Nanobody designs against Branchiostoma fatty acid-binding protein 2, liver-like

Target sequence, possibly one domain of the protein: MPFDIGKTNGTWKVNRTSDNYIQLLGKLGVPEDIAKKSLDAEYPLQMTVSGDSFSSKMEVMGKTVENSYTLGVEGMEQDALGKTRKVTYTQEGDCLVSVYPDYDGMGLVFRHSRRFLDDNTLHLDMTVGDLEGWSESKRC

Starting nanobody, numbered sequentially along its chain: EVQLQASGGGLVQAGGSLRLSCAASRSFTQFELRGWYRQAPGKQRELVASITSYGITNYPDSVKGRFAISRDNAENTVYLQMNSLKPEDTAVYYCNTLTVFGLSFWGQGTQVTVSS

This is the structural model for those sequences.
Amino acid sequence: MPFDIGKTNGTWKVNRTSDNYIQLLGKLGVPEDIAKKSLDAEYPLQMTVSGDSFSSKMEVMGKTVENSYTLGVEGMEQDALGKTRKVTYTQEGDCLVSVYPDYDGMGLVFRHSRRFLDDNTLHLDMTVGDLEGWSESKRC
Amino acid sequence: EVQLQASGGGLVQAGGSLRLSCAASRSFTQFELRGWYRQAPGKQRELVASITSYGITNYPDSVKGRFAISRDNAENTVYLQMNSLKPEDTAVYYCNTLTVFGLSFWGQGTQVTVSS
């Protein structure tokens, strides 16, 4: 079955990770203290789906950040600080996959694959350059 | 955990100037917004300046044109230059870092007192 983007709506928390997860986030440029603190934080997902397109909405730093995507079409994603990155989302079996061909402006490829293990559990595989790891989040 | 050390507070007469410093124990990253906040007795803590690692700044109207935030990446330090100080600027000033992921880290405050 294809990945149900609308089912991601809700609040989630990281439940468990691969041993190298903090190292993996570090390769994305996330300092260790931020990465560790993120493991204790709840995070909301807000998604609106229309056909092959979807949008995400995030409230951060007192701002609403909204991005729109069309499956299979390279787009631009903007973060809360205004930095933009190219990204392509695709459906691959039961997975939703995002690929950033140049996450850091210096050629770092970042691939993120999401699948449901059940209605309340997301499994997330990550490839950052030559490193691979994973996390799982539970709905709360 | 990043350590943020605010310093430079003190007593100054109205119309005077002060420069606050916030030294960090690690580099300023592209995922962070560094900010100065203040809290007067009995009041809510409020933002007075913020800066990205790219140098983009933001100020509320209450301090715009009087306060300037800047950074020194080599020293992992963010500064707040406060000019034309008013008694209403009297508060404890705190620095923080706030991330694109919604997480924050706070330093200890430094007292600024502006006498009339």

All structures were modeled, so every effect on binding is a prediction rather than a measurement.

1. The binder edits p.Phe31Leu, p.Thr52Val and p.Phe105Lys were together predicted to impair binding severely. In the starting design, Phe31 in CDR1 lay against target Leu28, Gly29, Val30 and Tyr103, Phe105 in CDR3 covered target Asp33, Ile34 and Lys37, and Thr52 in CDR2 grazed target Leu81. The mutant could not be placed reliably. Losing two aromatic surfaces was a plausible cause, though no edit was isolated.

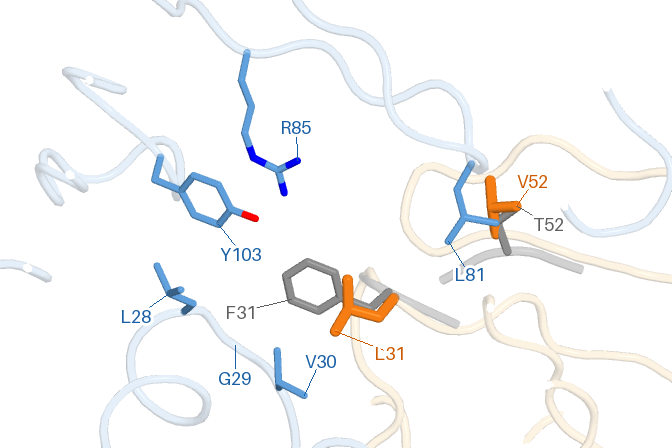
Edits p.Phe31Leu and p.Thr52Val near target Leu28, Val30, Leu81 and Tyr103, with old side chains gray, new ones orange and target residues blue. Dashes in these pictures mark polar contacts in a single prediction; some don't hold up in repeat predictions, and the text doesn't count them.

2. A mutant carrying p.Arg26Lys, p.Phe31Tyr, p.Gly102Asn and p.Phe105Tyr ranked far lower than the starting design. Binder Arg26 had rested on target Pro31 and formed a salt bridge with target Asp33. Lysine kept the charge but lacked arginine's flat, branched hydrogen-bonding group. With no dependable model of the complex, that loss could not be separated from the other edits.

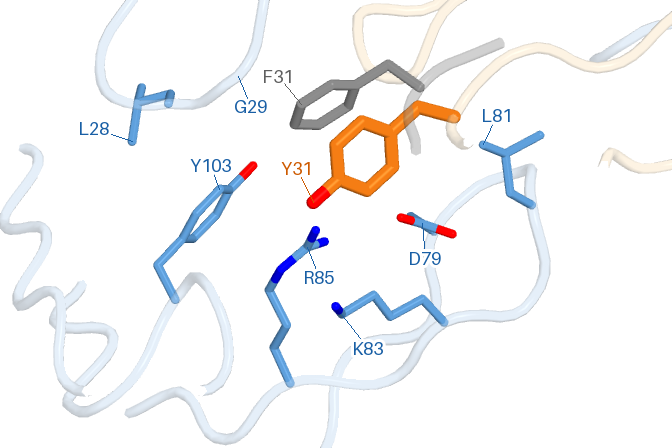
Edit p.Phe31Tyr with target Leu28, Gly29, Leu81 and Tyr103.

3. Combining p.Phe31Met, p.Thr52Met, p.Leu98Arg and p.Phe105Leu was expected to reduce affinity sharply. Both binder rings gave way to nonaromatic side chains, and a charge replaced Leu98, which had leaned on target Met61. The mutant's position was uncertain, but the result hinted that hydrophobicity alone might not replace the shape of the rings.

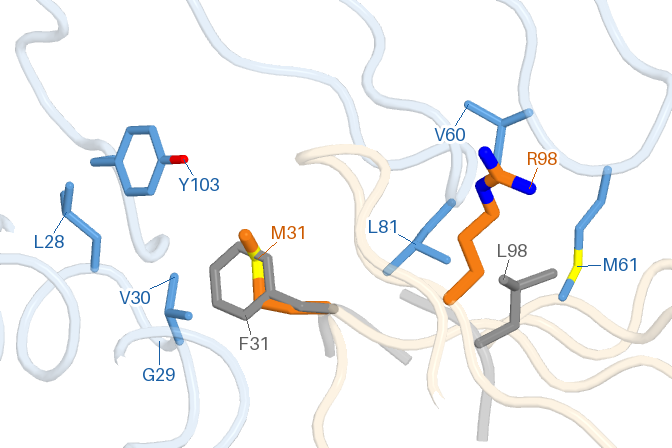
Edits p.Phe31Met and p.Leu98Arg with target Leu28, Val30, Val60 and Met61.

4. With p.Arg26Asn, p.Tyr54Arg, p.Gly102Asn and p.Ser104Glu, the nanobody was predicted to bind far worse. Of the four original residues, only Arg26 had made substantial contact, and a short, neutral asparagine could not reproduce its salt bridge to target Asp33. That was one likely cost, although no reliable complex emerged to support it.

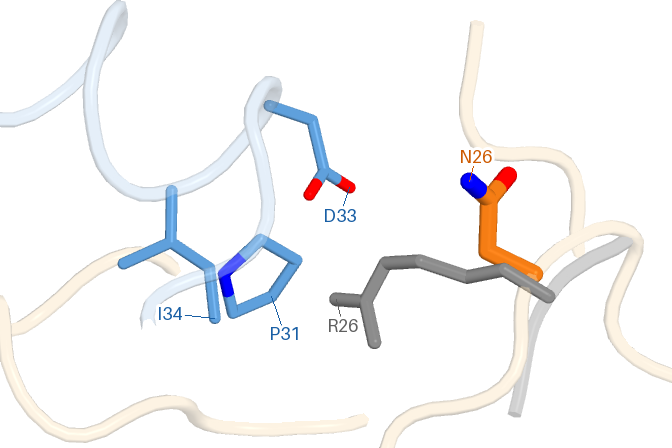
Edit p.Arg26Asn laid onto the earlier design's pose, beside target Pro31, Asp33 and Ile34.

5. The set p.Thr52Lys, p.Val100Met, p.Ser104Asp and p.Phe105Met ranked lower than the starting design. Binder Val100 had fitted against target Asp79 and Leu81, and binder Phe105 against the target helix bearing Ile34. Flexible methionines may have filled those sites less well, but the new contacts could not be established, and two added charges complicated the reading.

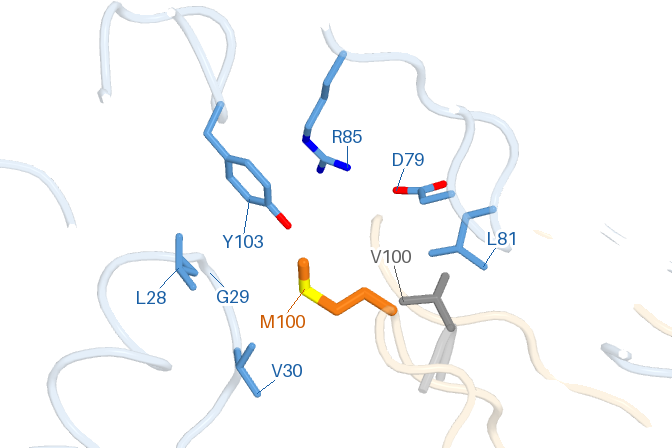
Edit p.Val100Met with target Val30, Asp79, Leu81 and Arg85.

6. Pairing p.Leu33Arg with p.Phe105Leu was predicted to impair binding greatly. Binder Leu33 had touched two hydrophobic target residues, Met61 and Leu81, so arginine probably brought charge into an unsuitable spot. The other edit again removed the ring covering target Ile34 and Lys37. Either could have explained why the mutant had no convincing placement.

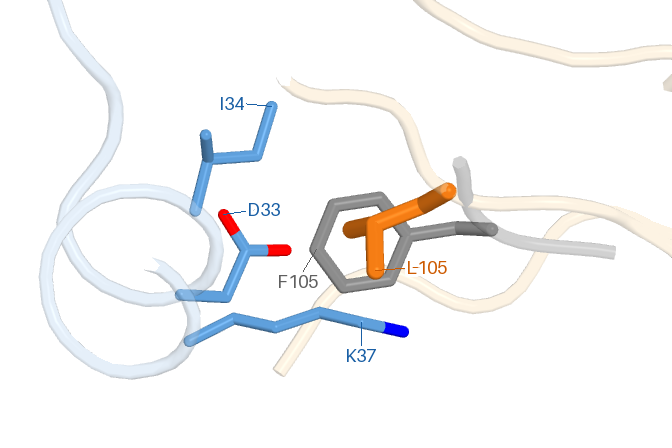
Edit p.Phe105Leu beside target Asp33, Ile34 and Lys37.

7. On its own, p.Phe31Tyr was predicted to improve binding. The ring stayed against target Leu28, Gly29 and Val30, while the tyrosine gained hydrogen bonds to the backbone of target Leu28 and to target Tyr103. Its hydroxyl apparently found polar partners without disturbing the packing on that loop. This mutant replaced the starting design as the best design so far.

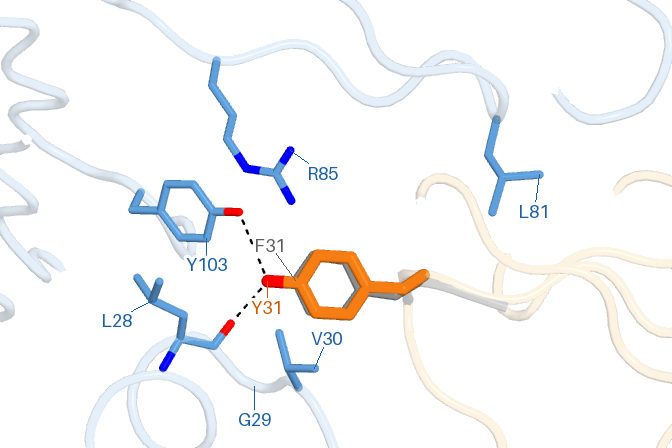
Edit p.Phe31Tyr among target Leu28, Gly29, Val30 and Tyr103.

8. Adding p.Leu33Ile and p.Leu98Lys gave a mutant that ranked far lower than mutant 7. Both binder leucines had contacted target Met61, so the edits changed shape and charge around one hydrophobic side chain. The modeled complex was too uncertain to show which mattered.

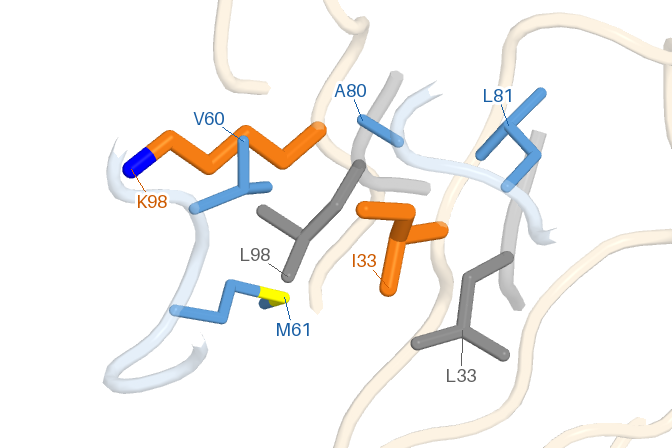
Edits p.Leu33Ile and p.Leu98Lys with target Val60, Met61, Ala80 and Leu81.

9. The single edit p.Leu33Ile was expected to reduce affinity greatly relative to mutant 7. Binder Leu33 had spanned target Met61 and Leu81, whereas the isoleucine mutant could not be positioned with confidence. Branching closer to the backbone may have fitted poorly among this design's particular loops. The drop in mutant 8 therefore did not require the lysine.

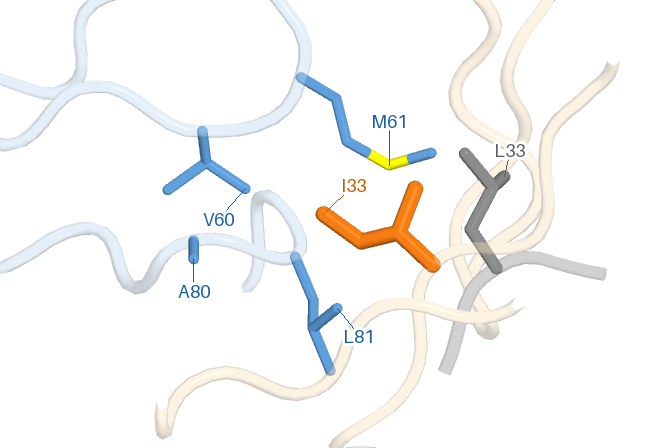
Edit p.Leu33Ile with target Val60, Met61, Ala80 and Leu81.

10. Together, p.Tyr54Phe, p.Leu98Lys and p.Ser104Asp were expected to enhance affinity over mutant 7. Binder Lys98 kept the contact with target Met61, presumably through its hydrocarbon stem. Binder position 54 traded a glancing contact with target Lys83 for one with target Leu81. Ser104 had made a backbone hydrogen bond to target Lys37, while Asp104 made no lasting contact. These contacts did not explain the gain, but all three edits were carried forward.

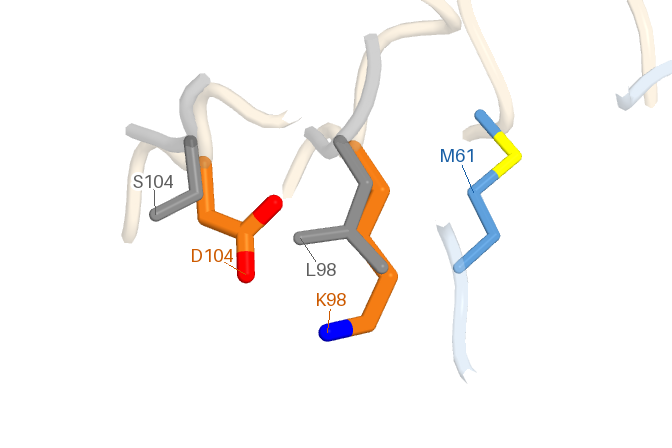
Edits p.Leu98Lys and p.Ser104Asp with target Met61.

11. The mutant with p.Leu33Ile, p.Ser53Ile, p.Phe54Tyr and p.Gly102Asn was predicted to bind better and became the best design so far. Where Gly102 had only skimmed target Val60, Asn102 hydrogen-bonded to the backbone of target Glu59 and Met61. Ile33 reached target Met61, Lys63 and Leu81, while Leu33 in mutant 10 had reached only Leu81. Tyr54 settled on target Leu81 and Lys83, and Ile53 brushed Leu81. Elsewhere, binder Arg26, Thr52 and Phe101 gained contact with target Ile34, Leu81 and Lys37, respectively. Binder Val100 left target Asp79 and Leu81, and Phe101 left target Val30. This rearrangement may have accommodated the previously costly isoleucine, though no single edit could be credited.

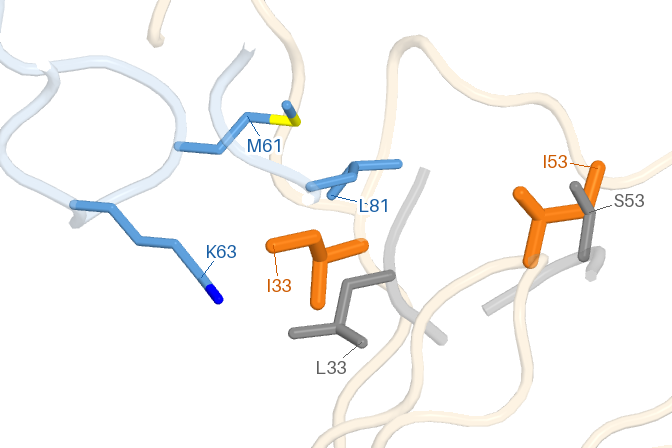
Edits p.Leu33Ile and p.Ser53Ile near target Met61, Lys63 and Leu81.

12. With p.Tyr31Phe and p.Ile56Asp, the design ranked higher than mutant 11, and both edits were kept. Binder Phe31 stayed on target Gly29 and Val30 but gave up the hydrogen bonds to target Leu28 and Tyr103. Asp56 lost isoleucine's faint contact with target Leu81, while binder Val100 gained one with target Met61. Aspartate may have suited an exposed position, but the contacts did not clearly account for the result.

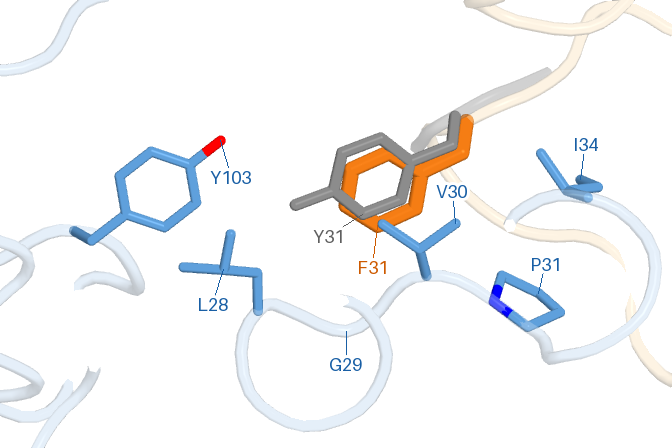
Edit p.Tyr31Phe with target Leu28, Gly29, Val30 and Tyr103.

13. Introducing p.Arg26Tyr, p.Tyr54Asp, p.Thr99Val and p.Phe105Leu into mutant 12 was predicted to impair binding severely. Binder Arg26, Thr99 and Phe105 had all converged on target Ile34, and Tyr54 had covered target Leu81 and Lys83. No trustworthy complex resulted, perhaps because both patches were disturbed and the salt bridge to target Asp33 was removed as well.

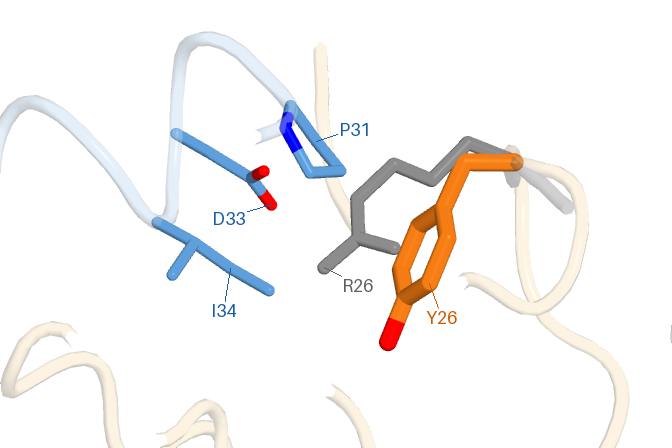
Edit p.Arg26Tyr laid onto the earlier design's pose, near target Pro31, Asp33 and Ile34.

14. The reversal p.Ile33Leu left predicted binding about unchanged and was not kept. Leucine retained the contact with target Met61 but lost those with target Lys63 and Leu81, suggesting that they added little here. Set beside mutant 9, this showed that the preference between the two isomers depended on the rest of the binder.

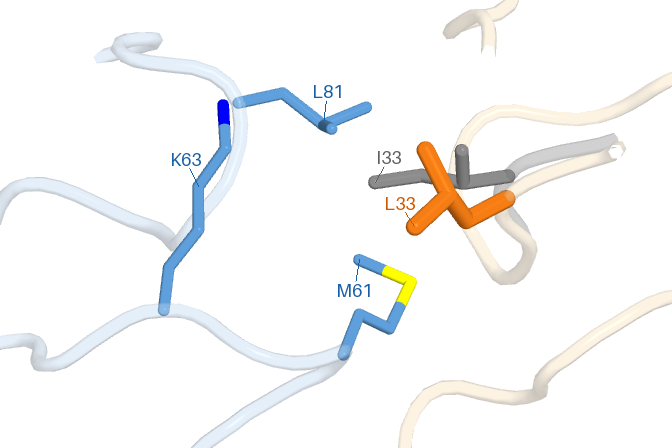
Edit p.Ile33Leu beside target Met61, Lys63 and Leu81.

15. A mutant combining p.Ile33Leu, p.Thr99Leu, p.Phe101Asn and p.Leu103Trp was predicted to bind far worse than mutant 12. Binder Phe101 had lain along target Ile34, Lys37 and Ser38, and binder Leu103 along target Lys37, Asp40 and Ala41. Removing one ring while enlarging positions 99 and 103 plausibly spoiled the fit of CDR3 to this helix, although the new arrangement remained unresolved.

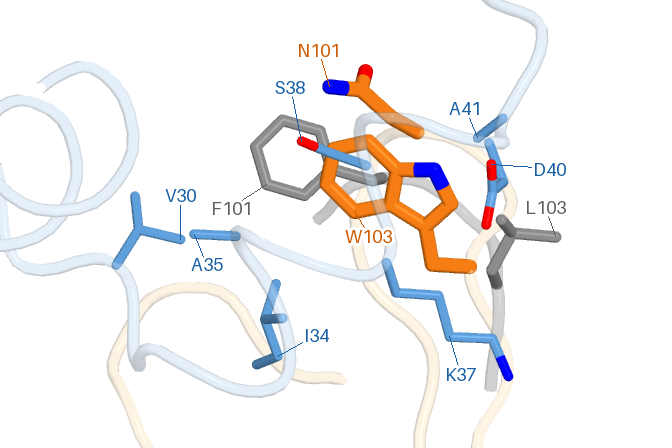
Edits p.Leu103Trp and p.Phe101Asn with target Ile34, Lys37, Ser38, Asp40 and Ala41.

16. Alone, p.Thr99Ile was expected to reduce affinity sharply. Binder Thr99 had sat against target Ile34, yet a more hydrophobic side chain yielded no credible complex. Isoleucine kept the branching but added bulk and removed the hydroxyl, so the position may have needed a small polar residue, perhaps to support the shape of CDR3.

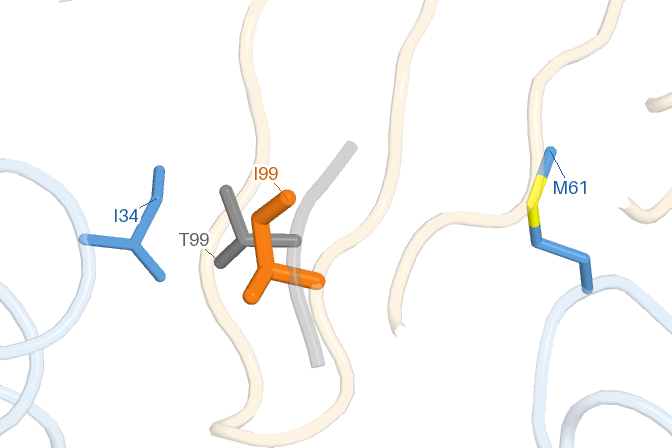
Edit p.Thr99Ile with target Ile34 and Met61.

17. The edits p.Ile53Thr, p.Lys98Arg, p.Thr99Pro and p.Phe101Trp produced a mutant that ranked far lower than the best design so far. Binder Lys98 had met target Met61, while Thr99 and Phe101 had shared target Ile34. Proline removed the hydroxyl and constrained the backbone, and tryptophan may have crowded the target helix. Without a reliable placement, these explanations stayed tentative.

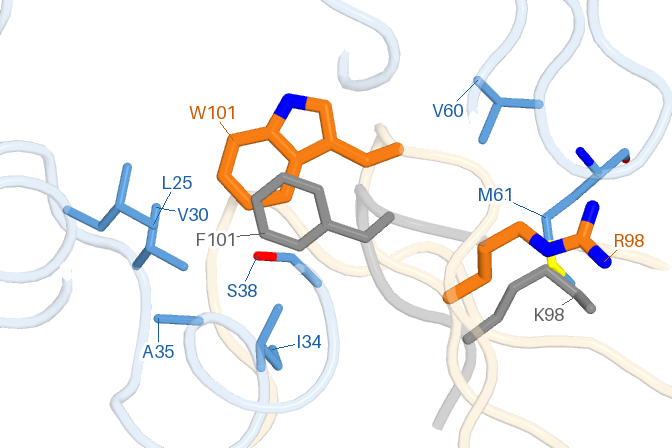
Edits p.Phe101Trp and p.Lys98Arg with target Val30, Ile34, Ser38 and Met61.

18. Applying p.Arg26Lys, p.Phe31Ser, p.Tyr54His and p.Asp104Gly was predicted to impair binding greatly. Serine offered little to replace the binder ring on target Gly29 and Val30, and the binder's partners for target Asp33 and Leu81 changed too. Binder Asp104 had only grazed target Lys37. The complex was poorly defined, and the loss could not be assigned to one edit.

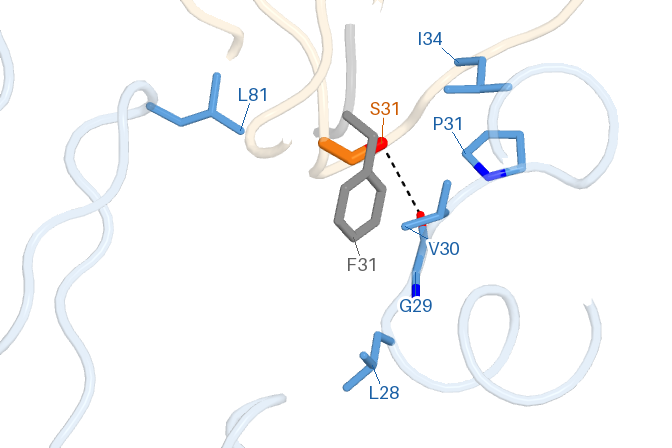
Edit p.Phe31Ser with target Leu28, Gly29, Val30 and Pro31.

Mutant 12 was the best design overall and ranked far higher than the start. It carried p.Leu33Ile, p.Ser53Ile, p.Ile56Asp, p.Leu98Lys, p.Gly102Asn and p.Ser104Asp, and its interface was modeled with confidence.

Final sequence: EVQLQASGGGLVQAGGSLRLSCAASRSFTQFEIRGWYRQAPGKQRELVASITIYGDTNYPDSVKGRFAISRDNAENTVYLQMNSLKPEDTAVYYCNTKTVFNLDFWGQGTQVTVSS

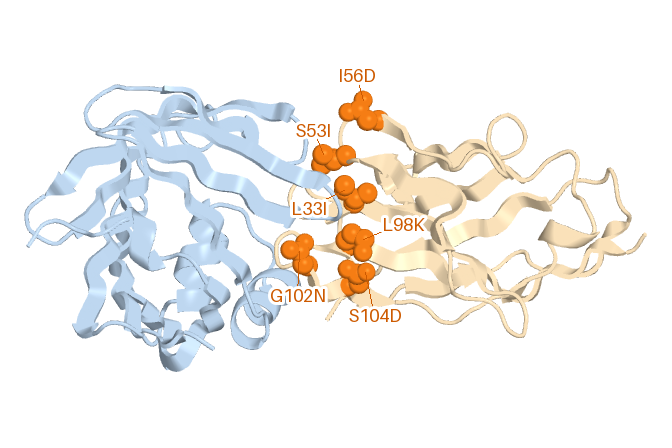
The whole final complex, with the target pale blue, the binder pale orange and side chains that differ from the start shown as orange spheres.

The predictions favored a binder that covered the target from Gly29 to Ala41, especially the helix around Ile34. On the binder, this meant arginine at 26 for the salt bridge to target Asp33, an aromatic ring at 31, threonine at 99, phenylalanines at 101 and 105, and leucine at 103. Tyrosine at 31 ranked higher when tested alone, but the best design did without its hydrogen bonds.

Around target Met61 and Leu81, the predictions favored mostly nonpolar contact from binder Ile33, Thr52, Tyr54, Val100 and probably the stem of Lys98, with Asn102 hydrogen-bonding to the target backbone. Leucine served about as well at 33 in the final design. Aspartates were accommodated at binder positions 56 and 104, which made little or no target contact.

The clearest edit to avoid was p.Thr99Ile, and p.Leu33Ile was tolerated only after other positions had changed. Every mutant that replaced binder Arg26, Thr99, Phe101 or Phe105, removed the ring at 31, or put a charge at 33 ranked lower. Most of that evidence came from combined edits, so it favored preserving those features without showing that each was essential.